The target is the small subunit of bacterial 3-isopropylmalate/(R)-2-methylmalate dehydratase.

Target sequence: MKLQGKSWKFGNGLGATDLVSSDYDKLGMTHDWDGCAQHLLEKVDPGFLGKMRRGDILIAGTRLGAGHAHYYMTAIMGCKHAGISGILCESVNTLFQRAAIDAGYPVWPLPGISDFVRDGDELEIDLATGMATNKTTGEIKQFTPIPELIRDILNAGNSLNWALTLAV

Starting minibinder: SSDLEKQMEELVNKFMKGSKELFEKVSKKKFYDAAKKIIKFWAKWPNGKLSKKDEKLQDRLLKKLEKHIFN

Here is the predicted structure of the unmutated complex.
């Protein structure tokens, strides 16, 4: 499982509603994921959609997904359908993390990731090995590999599909 | 914690709901074993350990899932 793209850095306490406002939960509840994606980061970093490229990576600080959010899928699928390949962070709310993994979207804490990249650096990371290259600075760092179960879920597309595929 | 309990209940309910549609096409035992592996992972995450209270909760919810799958 490799992620490769430009790193976009955000601070601590980035909530699900900061990623995509709960104002758009009607879009999320009707599974209009492309609609959710059109509002990615619109209050926190207006114009972000105009500068990102498909495959880019969000880098957050501590407490990613903290705060009041009644429906995480608006934010998760908004990020996914905008073309953000994943979110790496210093720490994450476990409920948000599980919701993302269950949907097949890589949201994972890698302590030290914020110090490893600057905003706009090109990052390559293999989540299976934990090996990361900052392609802009040339630095290489070993992070903890993500657990095999999580990789299997992500590769299967979602947790229910993984369980059903094994049961065939 | 109450967050752990909510997470485990939600996860168990998702597998119970999802399994209903496909029992004719899949091994019930393999599906249960896969779902159990996922539920146990998140129950221990991130610390790798459960309290005795949370172990009892996990056991109760896994028994509920097992009953639903195998009737």
């Amino acid at each position: 499982m490799k992620l490769q793209g430009k790193s976009w850095k955000f601070g601590n306490g980035l909530g699900a509603t900061d990623l995509v406002s709960s104002d758009y939960d009607k879009l999320g509840m009707t599974h209009d994921w492309d609609g959710c994606a059109q509002h990615l980061l619109e209050k926190v970093d207006p114009g972000f959609l105009g500068k990102m490229r498909r495959g880019d990576i969000l880098i957050a600080g501590t407490r990613l997904g903290a705060g009041h959010a009644h429906y995480y899928m608006t934010a998760i699928m908004g990020c996914k359908h905008a073309g953000i390949s994943g979110i790496l962070c210093e720490s994450v709310n476990t409920l948000f993390q599980r919701a993302a993994i269950d949907a097949g979207y890589p949201v994972w804490p890698l302590p030290g990731i914020s110090d490893f990249v600057r905003d706009g650096d090109e990052l390559e990371i293999d989540l299976a090995t934990g090996m990361a290259t900052n392609k802009t600075t040339g630095e290489i760092k070993q992070f903890t590999p993500i657990p095999e179960l999580i990789r299997d879920i992500l590769n299967a597309g979602n947790s229910l599909n993984w369980a059903l595929t094994l049961a065939v | 914690s109450s967050d752990l309990e909510k997470q485990m209940e939600e996860l168990v309910n998702k597998f119970m709901k999802g399994s209903k549609e496909l029992f004719e096409k899949v091994s019930k035992k393999k599906f249960y074993d896969a779902a159990k592996k996922i539920i146990k992972f998140w129950a221990k995450w991130p610390n790798g350990k459960l309290s005795k209270k949370d172990e009892k909760l996990q056991d109760r919810l896994l028994k509920k899932l097992e009953k639903h799958i195998f009737n």

All structures and binding outcomes here are computed predictions, not laboratory measurements.

## Variant 1

Problem: What does Phe15→Asn do in the binder's first helix?

Solution: Computed binding goes down sharply. Phe15 packs against the target's Leu160, which the small, polar Asn hardly reaches, suggesting that this spot needs hydrophobic bulk. The starting sequence remains the working design.

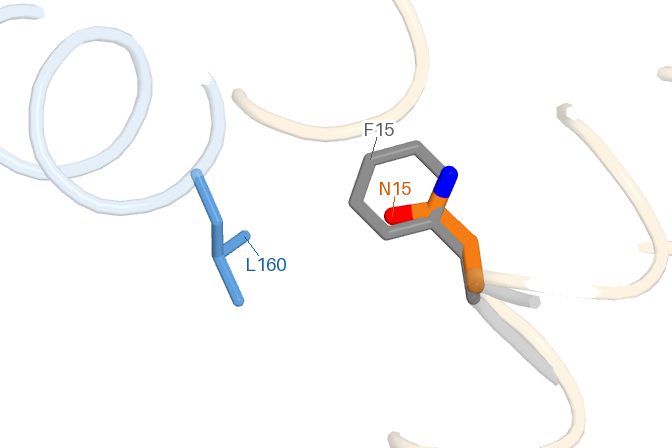
Phe15→Asn beside target Leu160, with the old binder laid onto the new pose, the old side chain gray, the new one orange and the target's residues blue. Only one of the repeated predictions is pictured each time, with dashes for its possible hydrogen bonds; the discussion ignores those that don't recur across predictions.

## Variant 2

Problem: How does Ser27→Asp, in a binder loop, fare with Asp54→Asn in the third helix?

Solution: The pair is predicted to bind more tightly and becomes the working design. Asp27 keeps serine's backbone hydrogen bond to target Ala167 and adds packing there. Position 54 has no steady target contact either way. Elsewhere, binder Gln7 gains a hydrogen bond to target Leu95's backbone, while binder Glu10 loses its salt bridge to target Arg98. Neither mutation can be credited alone.

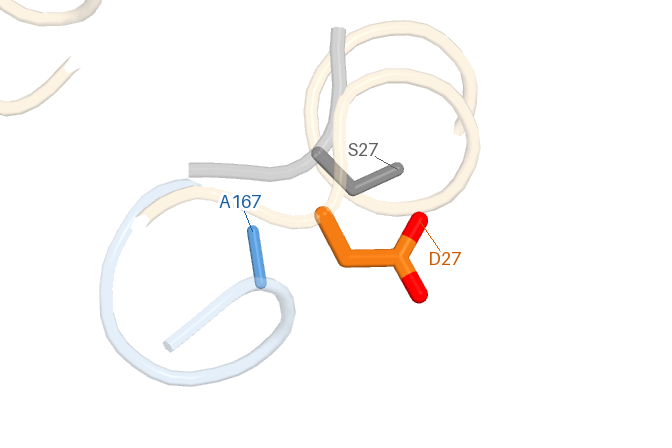
Ser27→Asp beside target Ala167.

## Variant 3

Problem: What follows from Leu22→Asn in the first helix?

Solution: The modelled interaction gets stronger, so Asn22 joins Asp27 and Asn54 in the working design. Both Leu and Asn pack against target Leu164, and the contacts do not explain why the polar residue does better.

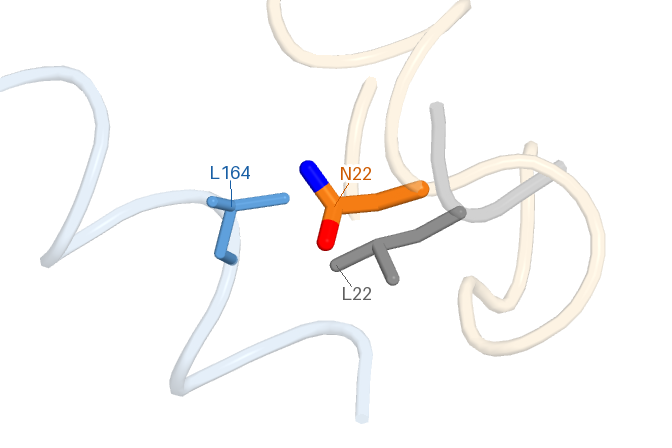
Leu22→Asn beside target Leu164.

## Variant 4

Problem: What happens with Gln7→Glu in the first helix and Ile38→Lys in the second?

Solution: Computed binding falls steeply, and the working design stands. Glu7 trades the hydrogen bond to target Leu95 for a salt bridge with target Arg98. Lys38 reaches the target's Asp102 and Ser159 with polar bonds but loses Leu149. Placing a charge beside the target's hydrophobic Ile153 and Trp162 may outweigh both new salt bridges, though the mutations are not separated.

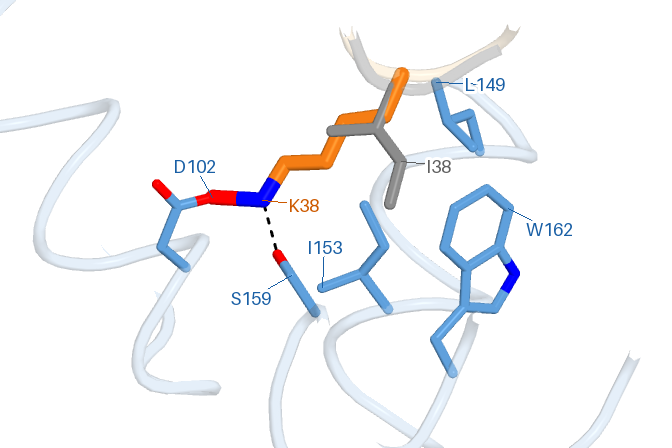
Ile38→Lys among target Asp102, Leu149, Ile153, Ser159 and Trp162.

## Variant 5

Problem: How does the second helix respond to Phe31→Ile?

Solution: This variant is predicted to bind far more weakly and is dropped. Phe31 spans the target's Leu160, Ala163, Leu164 and Ala167, whereas Ile misses Leu160. Hydrophobicity alone seems insufficient without the ring's reach.

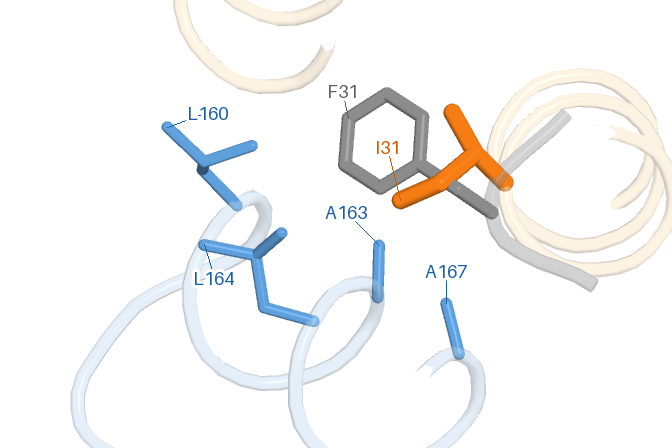
Phe31→Ile against target Leu160, Ala163, Leu164 and Ala167.

## Variant 6

Problem: What is the effect of Trp45→Phe, in the loop after the second helix?

Solution: The mutation is computed to be highly unfavorable and is not kept. Trp45 rests on the target's Thr94, Gln97 and Trp108 and hydrogen bonds to Gln97. Phe is smaller and lacks the indole NH, which may matter, but the variant cannot be placed reliably enough to read its contacts.

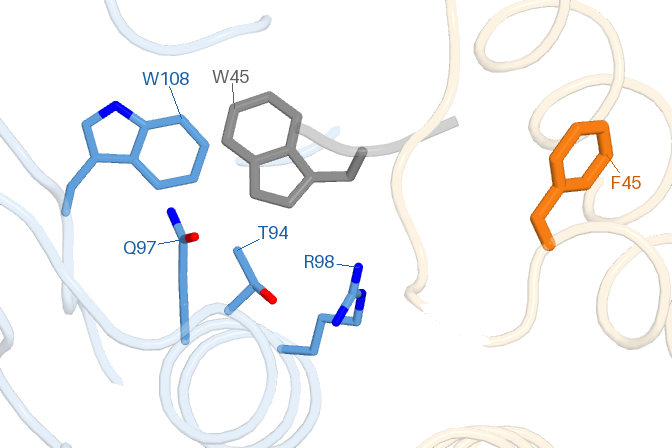
Trp45→Phe near target Thr94, Gln97, Arg98 and Trp108, with the variant laid onto the earlier design's pose.

## Variant 7

Problem: What does Phe15→Val do in the first helix?

Solution: The modelled interaction gets much weaker, so Phe15 stays. Its ring covers the target's Ser159 and Leu160, while Val makes no lasting contact. Since both polar Asn and nonpolar Val fall short, size probably matters here.

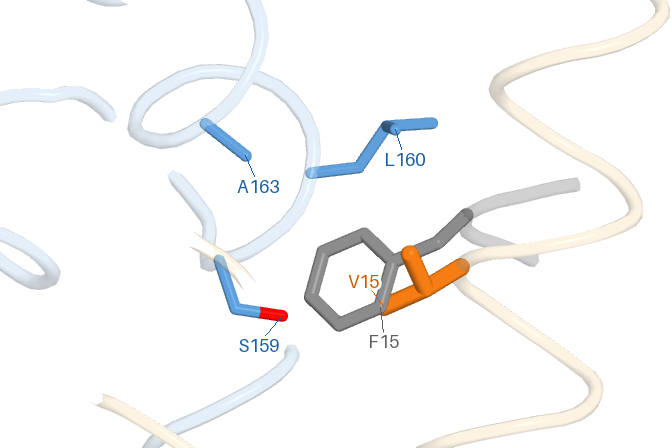
Phe15→Val near target Ser159, Leu160 and Ala163.

## Variant 8

Problem: How do Phe31→Tyr and Ala34→Phe combine in the second helix?

Solution: Computed binding drops a long way, and both are discarded. Tyr31 keeps phenylalanine's partners, and Phe34 adds target Leu166 to alanine's Trp162 and Ala163. However, binder Lys37 and Ile38 both lose target Leu149. The extra bulk may shift the helix out of its fit.

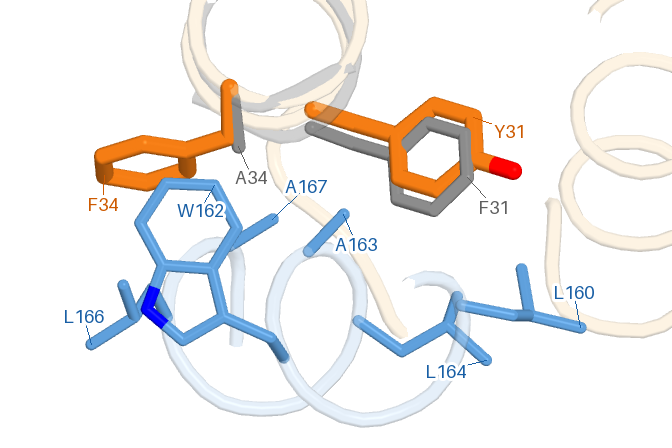
Phe31→Tyr and Ala34→Phe against target Leu160, Trp162, Ala163, Leu164, Leu166 and Ala167.

## Variant 9

Problem: What comes of Leu4→Glu, near the binder's N-terminus?

Solution: Predicted binding is essentially unchanged, and the working design keeps Leu4. Glu packs on target Arg98 as Leu does and adds a salt bridge to it. The cost of shedding water from both charges may cancel the attraction.

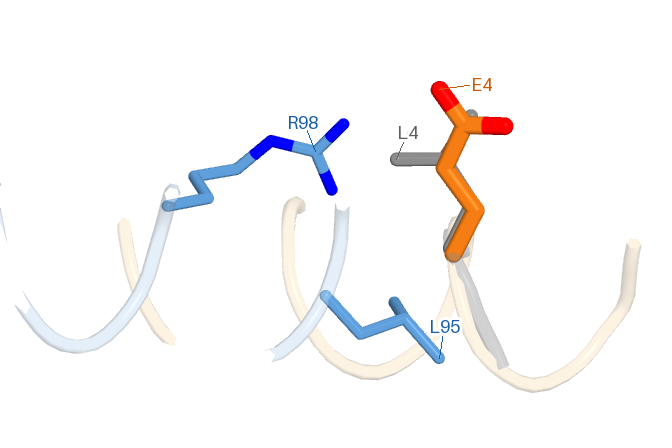
Leu4→Glu near target Leu95 and Arg98.

## Variant 10

Problem: How does Leu11→Asn fare in the first helix?

Solution: It is predicted to bind much more weakly and is set aside. Leu11 packs against target Asp102, while Asn only grazes that residue and Arg98. Binder Glu10 and Lys14 gain salt bridges, but binder Gln7, Phe15 and Phe31 each lose a contact. Leucine's bulk may help seat the helix.

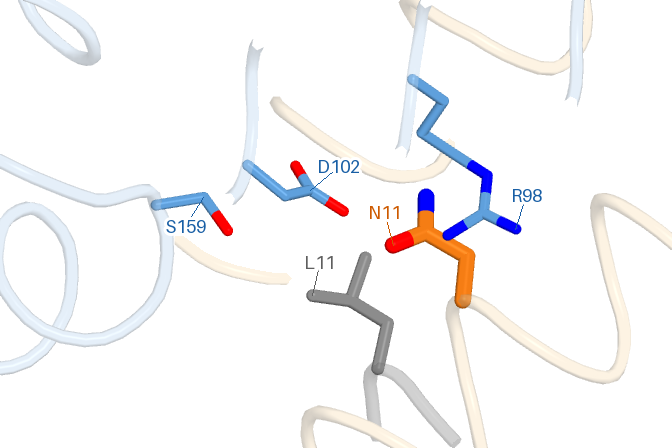
Leu11→Asn near target Arg98, Asp102 and Ser159.

## Variant 11

Problem: What happens when Trp42→Leu, in the second helix, accompanies Trp45→Phe?

Solution: Computed binding goes down, so both tryptophans stay. Leu42 still touches the target's Arg98 and Ile101 but loses Ile150 and the hydrogen bond to Asp102. Phe45 keeps target Trp108 and gains Ile101, yet gives up Thr94 and the hydrogen bond to Gln97. Those losses plausibly hurt, but they do not explain why the pair suffers less than Phe45 alone.

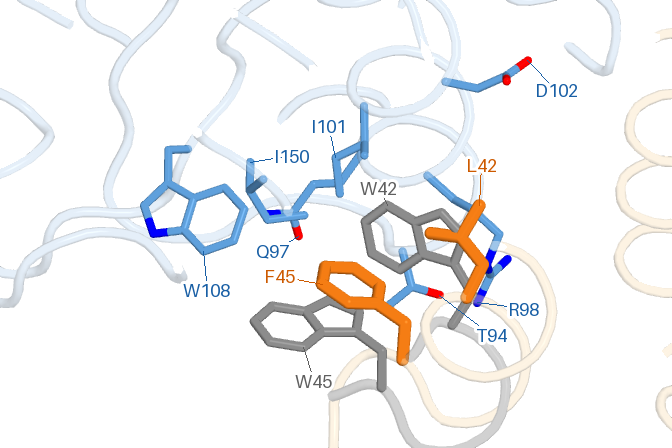
Trp42→Leu and Trp45→Phe among target Thr94, Gln97, Arg98, Ile101, Asp102, Trp108 and Ile150.

## Variant 12

Problem: What do the loop mutations Asp27→Gln and Trp45→Phe do together?

Solution: The modelled interaction weakens greatly, and neither is adopted. Asp27 normally holds target Ala167, and Trp45 the patch around target Gln97, but this variant has no dependable pose. Phe45 alone behaves similarly, so little can be inferred about Gln27.

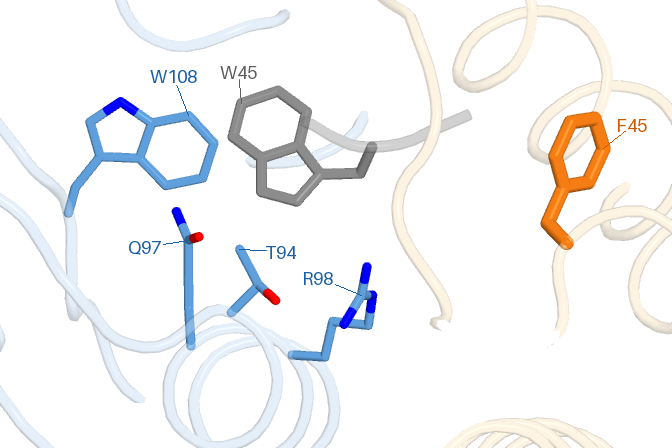
Trp45→Phe near target Thr94, Gln97, Arg98 and Trp108, with the variant superimposed on the earlier design's pose.

## Variant 13

Problem: How does Leu4→Arg in the first helix fare with Ala34→Trp in the second?

Solution: The combination is computed to be strongly unfavorable, leaving the working design unchanged. Arg4 loses leucine's contact with target Arg98, perhaps through charge repulsion. Trp34 adds target Leu166, but the binder's Gln7 and Trp42 lose hydrogen bonds to the target. Either mutation could be responsible.

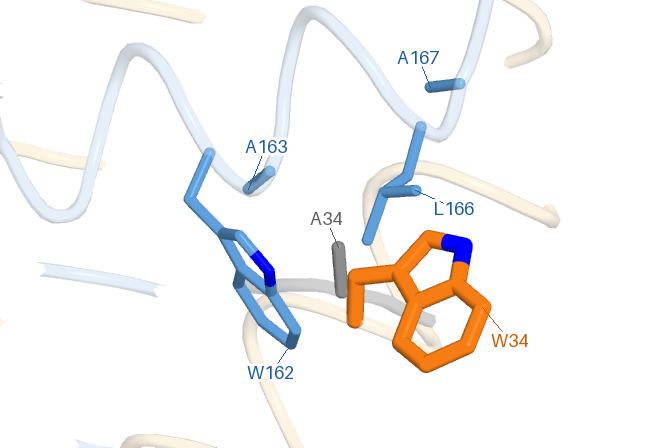
Ala34→Trp against target Trp162, Ala163, Leu166 and Ala167.

## Variant 14

Problem: What does Ile38→Leu do in the second helix?

Solution: Computed binding stays about level, and Ile38 is retained. Leu loses target Ser159 but keeps Leu149, Ile153 and Trp162. This hydrophobic patch appears to accept either branching pattern.

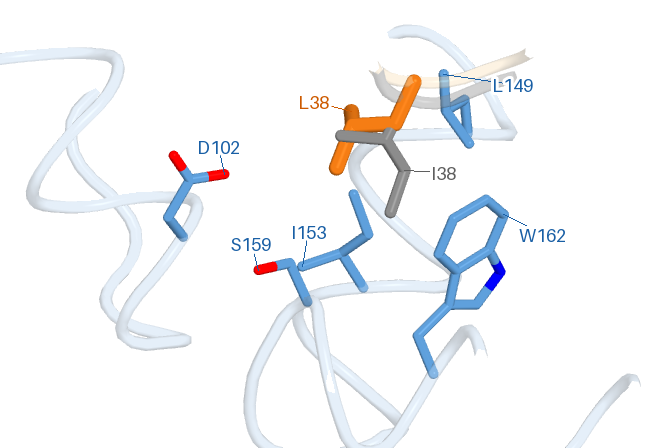
Ile38→Leu among target Asp102, Leu149, Ile153, Ser159 and Trp162.

## Variant 15

Problem: What is the effect of Ala34→Phe alone?

Solution: The variant is predicted to bind more weakly, so Ala34 stays. Phe keeps the target's Trp162 and Ala163 and adds Leu166, while binder Lys37 loses target Leu149. A small residue probably lets the helix sit closer. The loss is milder than in variant 8, suggesting that Tyr31 adds its own cost there.

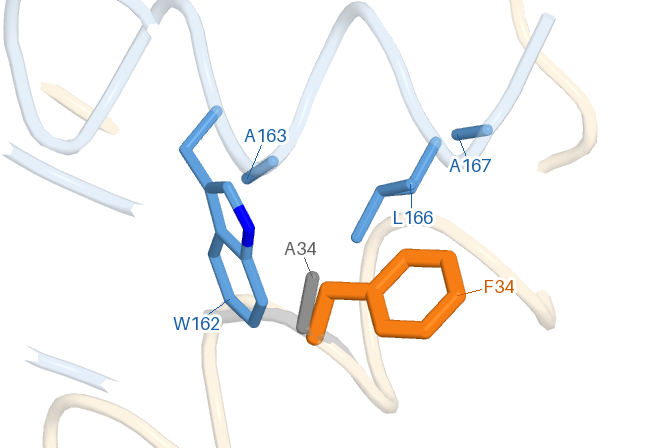
Ala34→Phe against target Trp162, Ala163, Leu166 and Ala167.

## Variant 16

Problem: How do Leu4→Pro and Phe15→Tyr play out in the first helix?

Solution: The modelled interaction gets weaker, and the pair is dropped. Pro4 swaps packing on target Arg98 for a backbone hydrogen bond to it and packing on Leu95. Tyr15 keeps the target's Ser159 and Leu160 and adds a hydrogen bond to Ser159, while binder Trp42 loses its bond to target Asp102. Proline may disturb the helix, or the hydroxyl may fit poorly, and this variant cannot tell them apart.

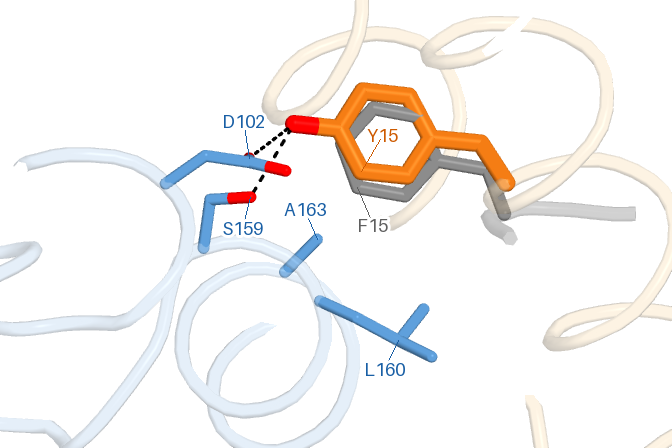
Phe15→Tyr near target Asp102, Ser159, Leu160 and Ala163.

## Variant 17

Problem: What follows from Gly18→Ala in the first helix and Pro46→Lys in the loop after the second?

Solution: Computed binding declines, and neither is carried forward. Gly18 only brushes the target's Leu160 and Leu164, whereas Ala packs on Leu160. Its neighbors Phe15 and Asn22 lose target Ser159 and Leu164, respectively. Lys46 touches target Thr94 just as Pro does. Crowding by the new methyl or a looser loop could account for the loss.

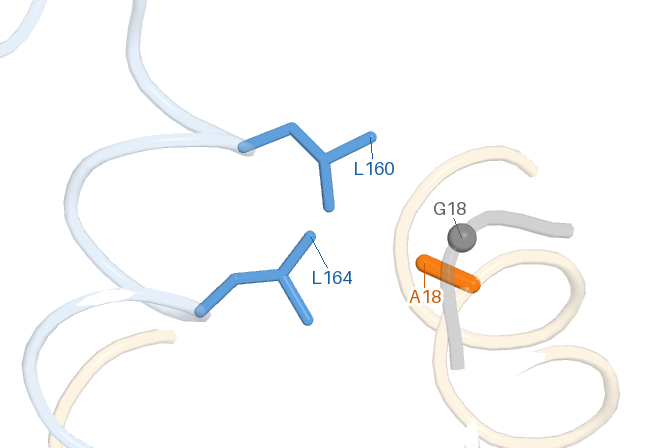
Gly18→Ala beside target Leu160 and Leu164.

## What the target wants

The best design is variant 3, carrying Leu22→Asn, Ser27→Asp and Asp54→Asn. It is predicted to bind far more tightly than the start, with a confidently modelled interface.

Final sequence: SSDLEKQMEELVNKFMKGSKENFEKVDKKKFYDAAKKIIKFWAKWPNGKLSKKNEKLQDRLLKKLEKHIFN

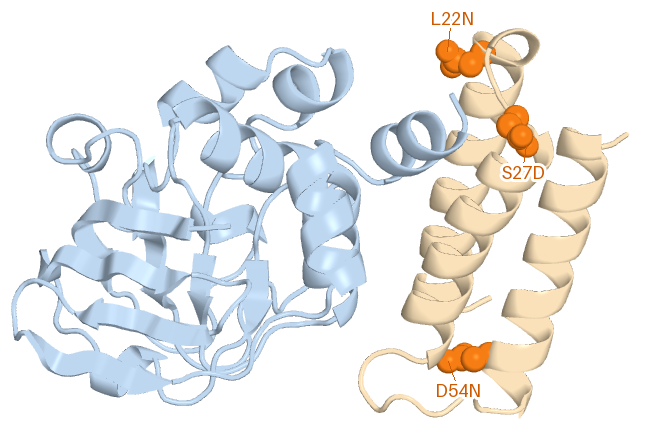
The final complex, with the target pale blue, the binder pale orange and side chains that differ from the start as orange spheres.

Along the target's helix from Ser159 to Ala167, the predictions favor Phe at binder positions 15 and 31, both reaching Leu160, and a small Ala at 34. Binder position 38 suits Ile or Leu against the target's Leu149, Ile153 and Trp162. At the edge, they favor Asn22 over Leu, and Asp27 as tested alongside Asn54.

Around the target's Gln97, Arg98 and Asp102, the predictions favor binder Leu11 for packing and Trp45 for both bulk and hydrogen bonding. Binder Trp42 and Gln7 also look worth keeping, though neither is changed alone, while position 4 accepts Leu or Glu.

The predictions argue against shrinking the binder's large interface side chains, enlarging position 34 and, less certainly, placing a positive charge at 4 or 38. They favor preserving close packing over adding salt bridges, which bring no clear computed gain here.